A nanobody against a nucleotidyltransferase domain protein from Rhizobiaceae

A phenylalanine on a helix was the most distinctive residue of this site, the lone aromatic in a patch of aliphatic, polar and charged side chains that extended onto a nearby strand. The target was a nucleotidyltransferase domain-containing protein from Rhizobiaceae, possibly just one domain of it, and the binder was a nanobody. All structures and binding effects described here were computed, and none was measured.

Target sequence: MLGALLLNPEKEFGTNELLSIGGPGVGAGRNIIRAFERSDIVVKSSRGNQVVYSINSKNPIYNELRLICLKTFGLRDVIAGVLRPLRDRIELAFIFGSVVKGSERASSDVDLMVVGNIDFLEIGEAVQKMEEVVGREIDLQLHTSEEWKQLAGDRVIGAIMGGEKIMVVGGCP

Starting nanobody: QVQLVESGGGLVQAEGSLRLSCLVSGDVPTAISMGWYRQAPGKQREFVARIWLNGDIKYADSVRGRFTISKDNSKKTLYLQMGSLQPEDTAVYYCRLQYYISYWGQGTQVTVSS

Predicted starting complex, target first:
Amino acid sequence: MLGALLLNPEKEFGTNELLSIGGPGVGAGRNIIRAFERSDIVVKSSRGNQVVYSINSKNPIYNELRLICLKTFGLRDVIAGVLRPLRDRIELAFIFGSVVKGSERASSDVDLMVVGNIDFLEIGEAVQKMEEVVGREIDLQLHTSEEWKQLAGDRVIGAIMGGEKIMVVGGCP
Amino acid sequence: QVQLVESGGGLVQAEGSLRLSCLVSGDVPTAISMGWYRQAPGKQREFVARIWLNGDIKYADSVRGRFTISKDNSKKTLYLQMGSLQPEDTAVYYCRLQYYISYWGQGTQVTVSS
Repeated sequence: MLGALLLNPEKEFGTNELLSIGGPGVGAGRNIIRAFERSDIVVKSSRGNQVVYSINSKNPIYNELRLICLKTFGLRDVIAGVLRPLRDRIELAFIFGSVVKGSERASSDVDLMVVGNIDFLEIGEAVQKMEEVVGREIDLQLHTSEEWKQLAGDRVIGAIMGGEKIMVVGGCP
Repeated sequence: QVQLVESGGGLVQAEGSLRLSCLVSGDVPTAISMGWYRQAPGKQREFVARIWLNGDIKYADSVRGRFTISKDNSKKTLYLQMGSLQPEDTAVYYCRLQYYISYWGQGTQVTVSS
């Protein structure tokens, strides 16, 4: 949600549009939008009969907020955008580890799982681009779809799949 | 199986130089990236330098201009040339290879005395 707002600073978003970007949980999404408005992160306005929201680029700390978002809770939107050209070859992608568990350390690596049949050069360039935009290292785990099926009983993969995740590509695992 | 073995650590005087090596063994044909990381006692592991498959290189600000990362594909070896060493560079240095997953070496101790 916030990543979409910060990455598209001139775009106005309807409430339902923001809720669809924010993922599951319509009630939680509305609370988040209200919190953004209360903290002057977004500007609420009207376009015709609709309420719309946009990022407050006049906020004195707008650039700092953009950097914080990119390094913390905007990670999904950046990663999804970078992966978009590869989307048809990706079965599953998600963020996991300490970033999802609410670690407040901005220097923590971003753990990223990617399952699919993707060329090494292409995924390497994507990871490099993610790191440049985010300002944090991406700790990639890459598996083919066939390898992923055979990892179903793996203890480490089981622990990752049992923990909290931020989905980037694909359905709930 | 991919295994990484670091070497070249040791005790050195401040302003001295040291060259670390990381030998990659196993049947890994190509890595997405390779890099050096370090961990001082009681601190988090931190990034030092990274070289990407396309040849791009990134350094931590704290080492830029003093350290040089390089690799020799024929020897399957990653290097870290460390110059102008300071006591705050004292740490265990780890080699990292990013392939299907990240592989880490066991580390080599670098101690810089004042």

Numbering runs sequentially along each chain and follows no antibody scheme. In the starting model, the nanobody's CDR1 and CDR2 faced the target helix bearing Phe120, Leu121, Gly124, Val127, Gln128 and Glu131. CDR3 reached Phe120, the loop residue Glu137 and the strand from Asp139 to Leu142, while framework Tyr37 hydrogen-bonded to Glu137. Each step made replacements in the nanobody and was compared with the working design, the best one up to then.

Step 1. L53R/I101L changed Leu53 in CDR2, which lay against the target's Leu121, and Ile101 in CDR3, which rested on its Gln141. The pair was disfavored by the calculation, and the variant could not be placed reliably. A charged arginine probably made a poor partner for Leu121, although the leucine at 101 may have contributed.

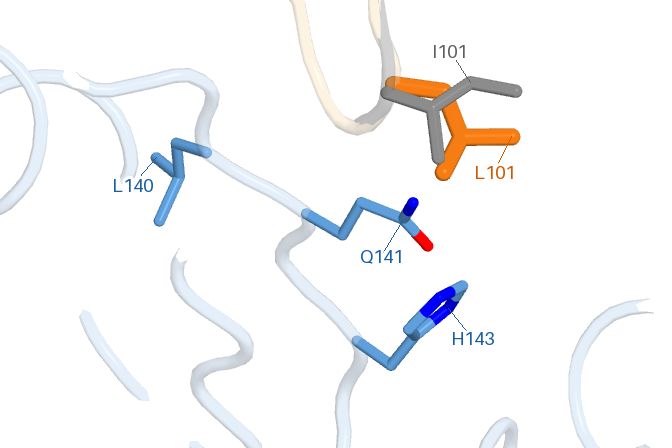
I101L beside the target's Leu140, Gln141 and His143, with the old side chain gray, the new one orange and target residues blue. Dashes in these pictures mark polar contacts in a single prediction; a bond that most other predictions lack is treated as absent in the text.

Step 2. W52S/D56T altered CDR2, where Trp52 covered the target's Val127, Gln128 and Glu131, and Asp56 hydrogen-bonded to Gln128. Predicted binding was greatly reduced, with no dependable binding mode. Serine offers almost none of an indole's surface, a likely cost that could not be separated from the loss of the aspartate.

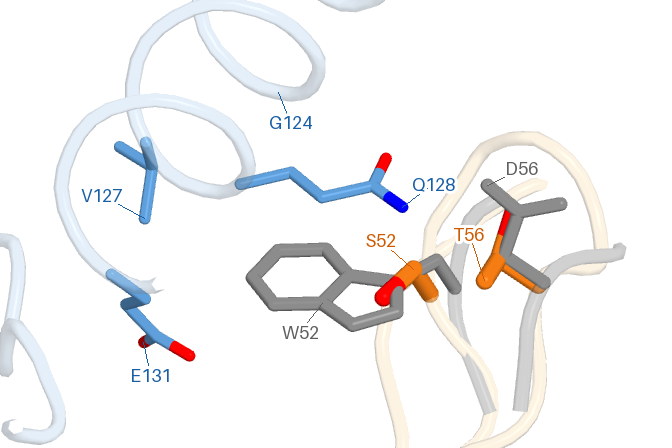
W52S/D56T overlaid on the earlier pose, with the target's Gly124, Val127, Gln128 and Glu131.

Step 3. R50Y/R96N replaced CDR2 Arg50, salt-bridged to the target's Glu131, and CDR3 Arg96, salt-bridged to Glu137 and Asp139. The variant came out far behind in the prediction, and its position was uncertain. Neutral side chains presumably left this cluster of carboxylates without countercharges.

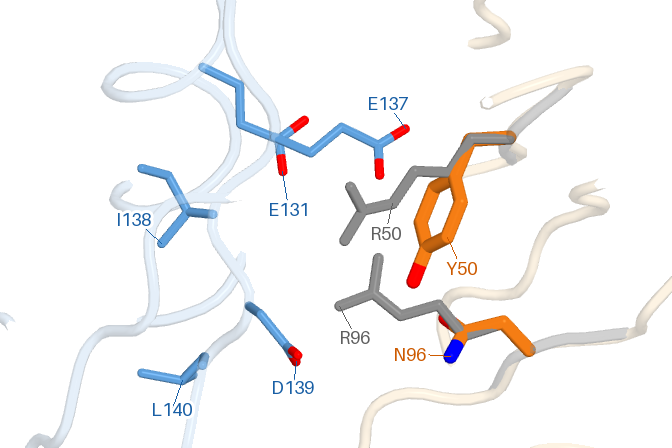
R50Y/R96N superposed on the earlier pose, near the target's Glu131 and Glu137 through Leu140.

Step 4. W52K/D56N exchanged the tryptophan lying across the target helix and the aspartate bonded to its Gln128. The predicted effect was strongly negative, and no convincing complex emerged. Lysine might in principle reach Glu131 and asparagine can still hydrogen-bond, but together they apparently could not stand in for a broad ring and a carboxylate.

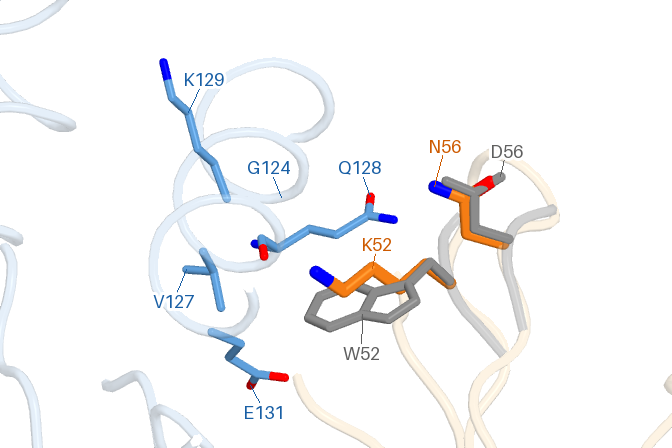
W52K/D56N on the earlier pose, with the target's Gly124, Val127, Gln128, Lys129 and Glu131.

Step 5. W52F alone put a smaller aromatic in place of the indole that touched the target's Val127, Gln128 and Glu131. It was expected to hurt binding, and the model settled on no clear orientation. With nothing else changed, this suggested that the size or shape of tryptophan mattered beyond its being aromatic.

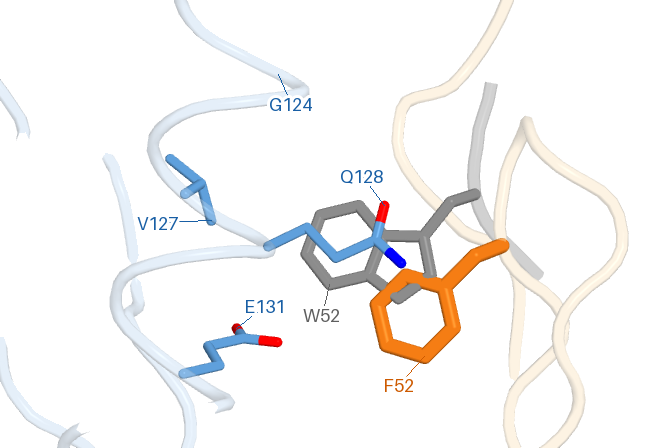
W52F near the target's Gly124, Val127, Gln128 and Glu131.

Step 6. R96Y/Y99D changed CDR3 at the arginine paired with the target's Glu137 and Asp139 and at the tyrosine leaning on its Phe120. The calculation strongly disfavored the variant and gave it no trustworthy placement. It had lost a positive charge beside acids and traded an aromatic neighbor of Phe120 for a carboxylate, and either could have been responsible.

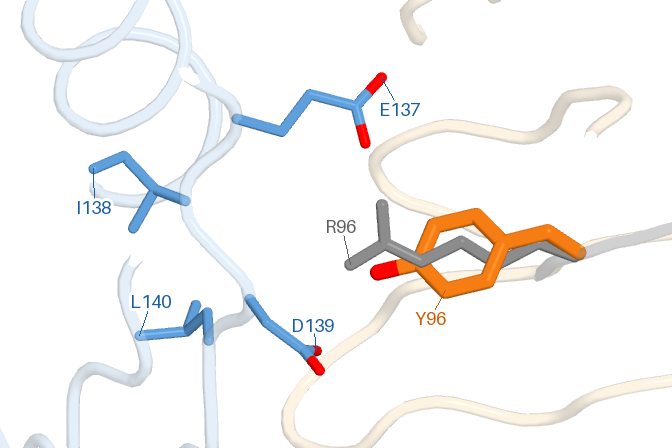
R96Y overlaid on the earlier pose, beside the target's Glu137, Ile138, Asp139 and Leu140.

Step 7. R50G/I101L removed the side chain that paired with the target's Glu131 and reshaped the one against its Gln141. This design fell far behind in the prediction, with its docking unresolved. The deficit exceeded that of step 1, which shared I101L, hinting that losing Arg50 was costly, whether through its charge or through the flexibility glycine introduces.

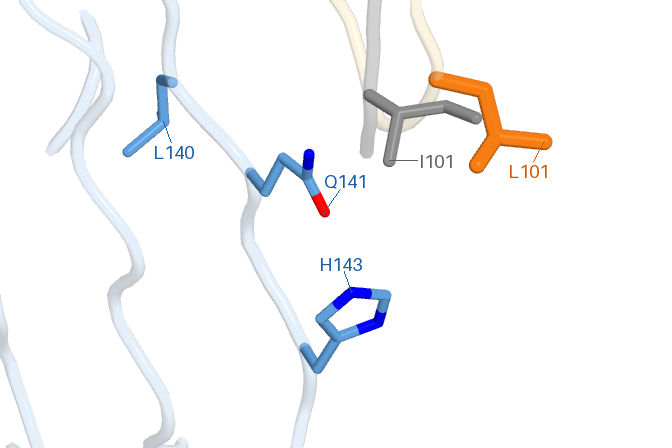
I101L superposed on the earlier pose, with the target's Leu140, Gln141 and His143.

Step 8. L53A/S102A trimmed the leucine touching the target's Leu121 and the CDR3 serine hydrogen-bonded to its Asp139. Predicted binding was reduced, and the arrangement of the complex was left in doubt. Alanine has little nonpolar reach and no hydroxyl, so both interactions may have suffered.

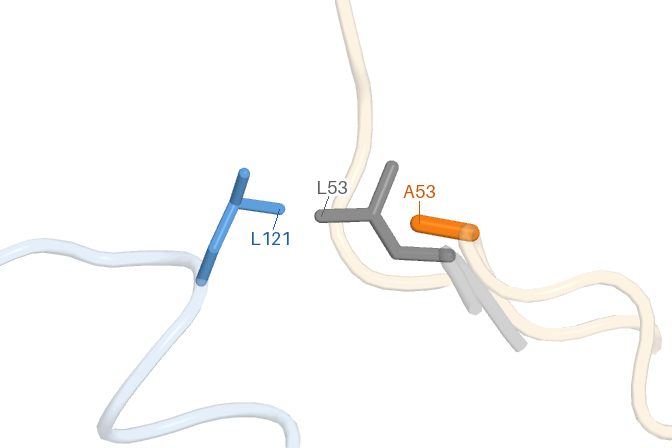
L53A next to the target's Leu121.

Step 9. Y100H replaced the CDR3 tyrosine whose ring nestled against the target's Phe120 and Leu142 and whose backbone hydrogen-bonded to that of Leu142. The predicted effect was positive, and this became the working design. His100 kept the backbone bond but gave up the ring packing. Elsewhere, the nanobody's Gln98, initially bonded to the backbone of the target's Ile138, gained a bond to that of Leu140, and CDR1 Ile32 left Gly124. A better seating of CDR3 along the strand was possible, but the contacts did not clearly explain the gain.

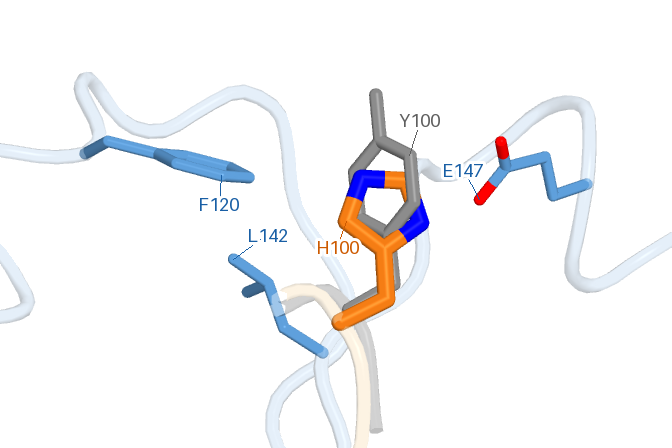
Y100H with the target's Phe120, Leu142 and Glu147.

Step 10. N54M changed the CDR2 asparagine that hydrogen-bonded to the target's Gln128. The replacement was expected to hurt binding badly. Met54 lay against Leu121 instead, and a hydrogen bond that the working design made between framework Gln44 and the target's Ser107 disappeared. The new nonpolar contact apparently did not make up for losing a small polar residue that suited this loop.

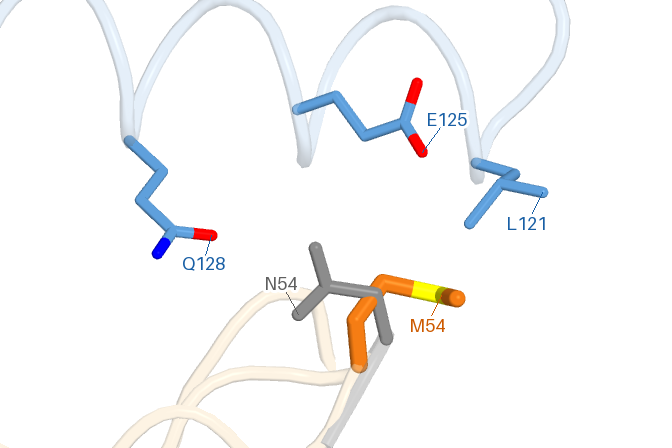
N54M among the target's Leu121, Glu125 and Gln128.

Step 11. W52Q substituted glutamine for the tryptophan spanning the target's Val127, Gln128 and Glu131. Predicted binding dropped sharply, and the nanobody found no well-defined position. An amide could offer hydrogen bonds here, but the helix seemed to need the rigid, flat cover of the indole.

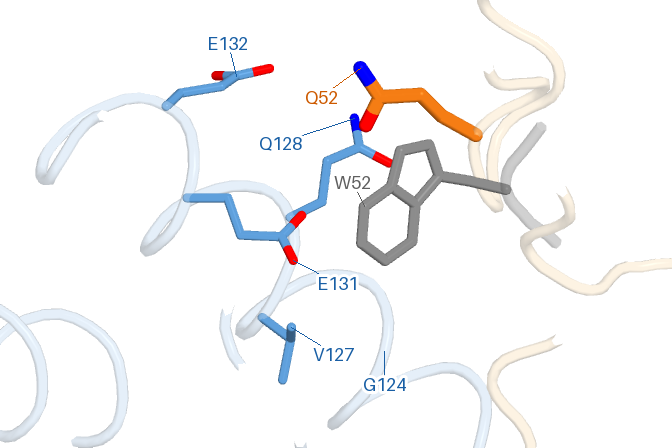
W52Q with the target's Gly124, Val127, Gln128, Glu131 and Glu132.

Step 12. I32M/Q98A altered Ile32, which in the working design touched the target's Phe120, and Gln98, bonded to the backbone of its Leu140. The pair was heavily disfavored by the calculation, without a credible model of the complex. Alanine cannot make a side-chain hydrogen bond to the strand, and flexible methionine may have fitted less snugly than isoleucine; their shares were unknown.

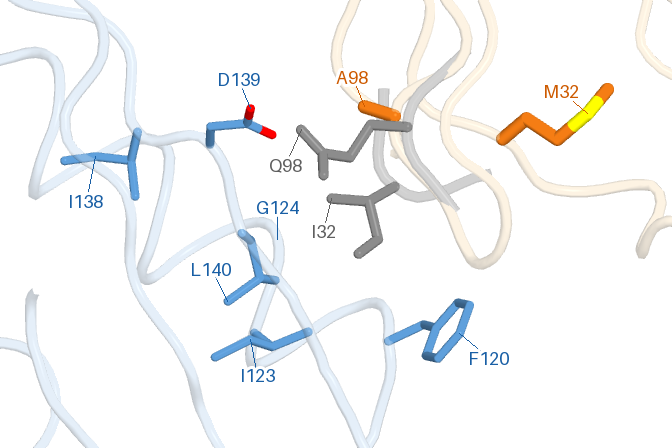
I32M/Q98A on the earlier pose, with the target's Phe120, Ile123, Gly124 and Ile138 through Leu140.

Step 13. D56L/R96E replaced the aspartate that bonded to and lay against the target's Gln128, and reversed the charge facing its Glu137 and Asp139. The variant came out behind in the prediction. It adopted a different pose, in which neither Leu56 nor Glu96 kept a consistent contact with the target. Repulsion between Glu96 and the acids may have helped displace it, as may the loss of the bond to Gln128.

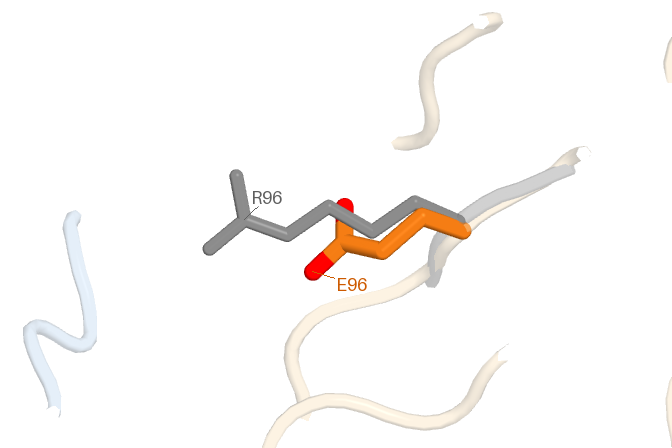
R96E with the old binder superposed on the new pose, where no target residue is close enough to be drawn.

Step 14. W52F was tried in the His100 background, where Trp52 still covered the target's Val127, Gln128 and Glu131. Here the predicted effect was large and negative. Phe52 reached only Gln128. The nanobody's Leu53 lost its contact with Phe120, Asp56 stopped packing against Gln128, Ile32 returned to Gly124, and Gln98 shifted its bond from the Leu140 backbone to Ile138. The smaller ring seemed both to cover less helix and to unsettle the rest of the interface.

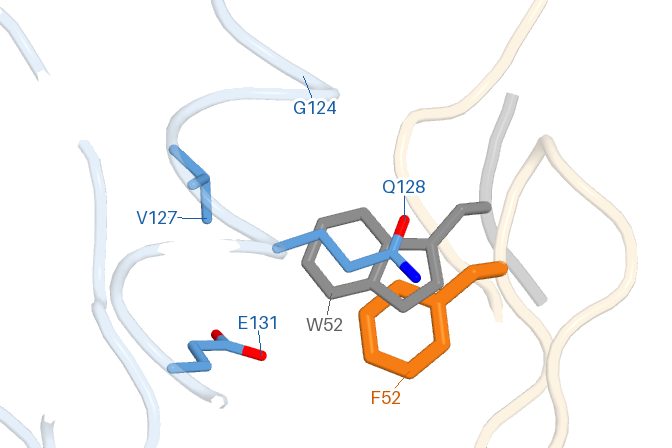
W52F in the His100 design, beside the target's Gly124, Val127, Gln128 and Glu131.

Step 15. I32L/R50N changed the isoleucine against the target's Phe120 and the arginine paired with its Glu131. Predicted binding was much reduced, and no pose could be assigned with confidence. As in steps 3 and 7, an uncharged residue at 50 accompanied a large loss, which pointed toward the salt bridge without clearing Leu32.

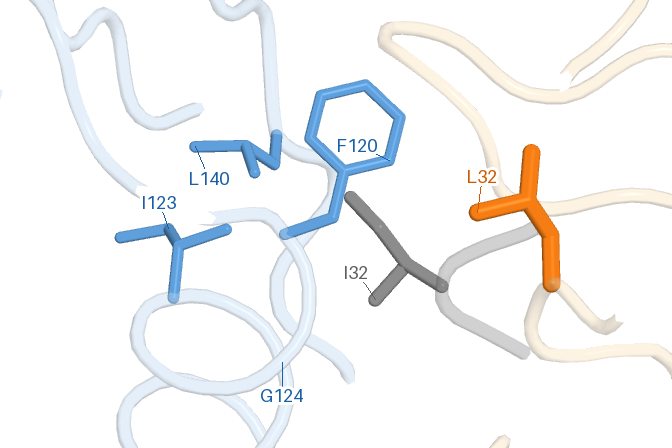
I32L overlaid on the earlier pose, with the target's Phe120, Ile123, Gly124 and Leu140.

Step 16. L53I/I101A changed Leu53, by then in contact with the target's Phe120 and Leu121, and shortened the isoleucine resting on its Gln141. The calculation favored the pair, and both were carried forward with His100. Ile53 kept the same hydrophobic partners, while Ala101 only grazed Leu140. The bond from the nanobody's Gln44 to Ser107 and the packing of Asp56 against Gln128 were lost. Isoleucine may have fitted the patch better, or alanine may have eased crowding at the strand, but the contacts showed no obvious source of the gain.

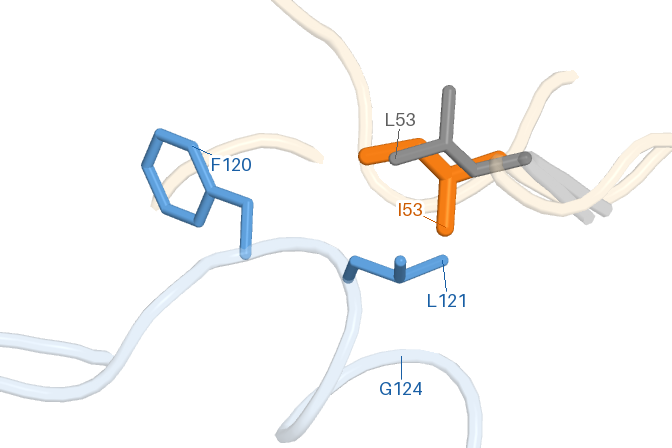
L53I with the target's Phe120, Leu121 and Gly124.

Step 17. R96K/H100Y exchanged the arginine bridging the target's Glu137 and Asp139 for lysine, and restored tyrosine where histidine held only the backbone bond to Leu142. Predicted binding was improved, and the variant became the working design. Lys96 paired with Glu137 alone. Tyr100 kept the backbone bond and again lay against Phe120 and Leu142, and the nanobody's Trp52 extended its contact to Gly124. Since histidine had been preferred in step 9, either the merit of tyrosine depended on its changed neighbors or lysine supplied the gain.

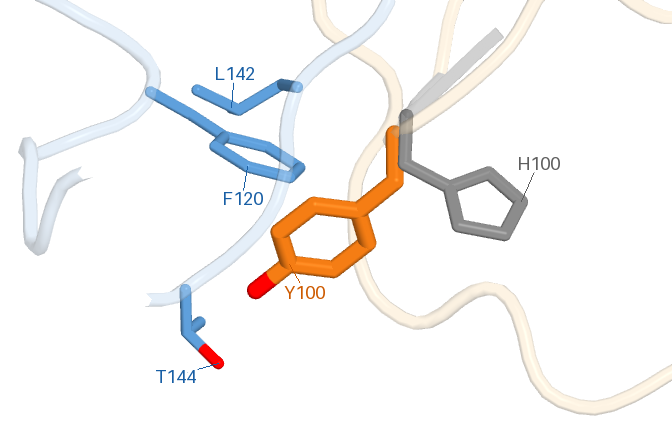
H100Y beside the target's Phe120, Leu142 and Thr144.

Step 18. R50L/N54R replaced Arg50, now salt-bridged to the target's Glu131 and Glu137, and Asn54, now resting against its Glu125. The design came out far behind in the prediction and had no reliable binding geometry. An arginine near Glu125 apparently could not compensate for the charge removed at 50, and its length may itself have been unwelcome.

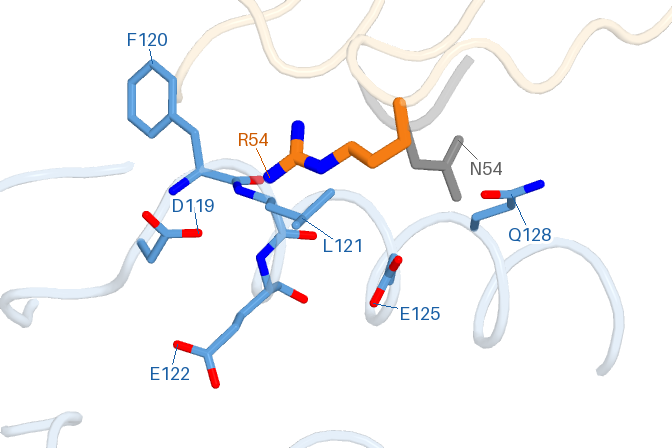
N54R on the earlier pose, with the target's Asp119 through Glu122, Glu125 and Gln128.

The best design overall was that of step 17, which differed from the start by L53I/R96K/I101A, with position 100 back at tyrosine. It came out far ahead of the starting nanobody in the prediction, although its modelled interface was only moderately certain.

Final nanobody: QVQLVESGGGLVQAEGSLRLSCLVSGDVPTAISMGWYRQAPGKQREFVARIWINGDIKYADSVRGRFTISKDNSKKTLYLQMGSLQPEDTAVYYCKLQYYASYWGQGTQVTVSS

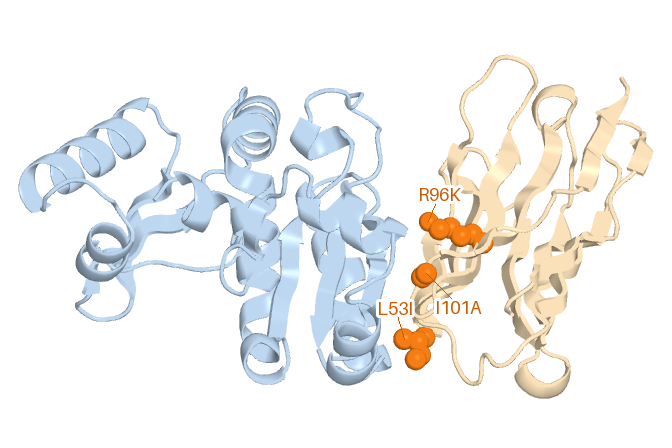
The whole final complex, with the target pale blue, the nanobody pale orange and the side chains that differ from the start as orange spheres.

What the predictions favored most clearly was tryptophan at binder position 52, spread over the target's Gly124, Val127, Gln128 and Glu131; even phenylalanine fell short. They also favored positive charge toward the acidic cluster, with arginine at 50 for Glu131 and Glu137 and a basic residue at 96, beside the hydrogen bond from Tyr37. That evidence came entirely from paired replacements. Around the target's Phe120, Leu121 and Ile123, the preferred surface was hydrophobic, built from the binder's Ile32, Ile53, Tyr99 and Tyr100.

Along the strand, the favored design offered hydrogen bonds, from Gln98 to the Leu140 backbone, from Ser102 to Asp139, and from the main chain at 100 to Leu142. Position 100 accepted histidine or tyrosine, and 101 could be as small as alanine. Near the target's Glu125 and Gln128, the compact polar Asn54 and Asp56 were never bettered. The predictions argued against shrinking Trp52, neutralizing or reversing the charges at 50 and 96, lengthening the side chain at 54, and putting charged or very small residues against the hydrophobic patch.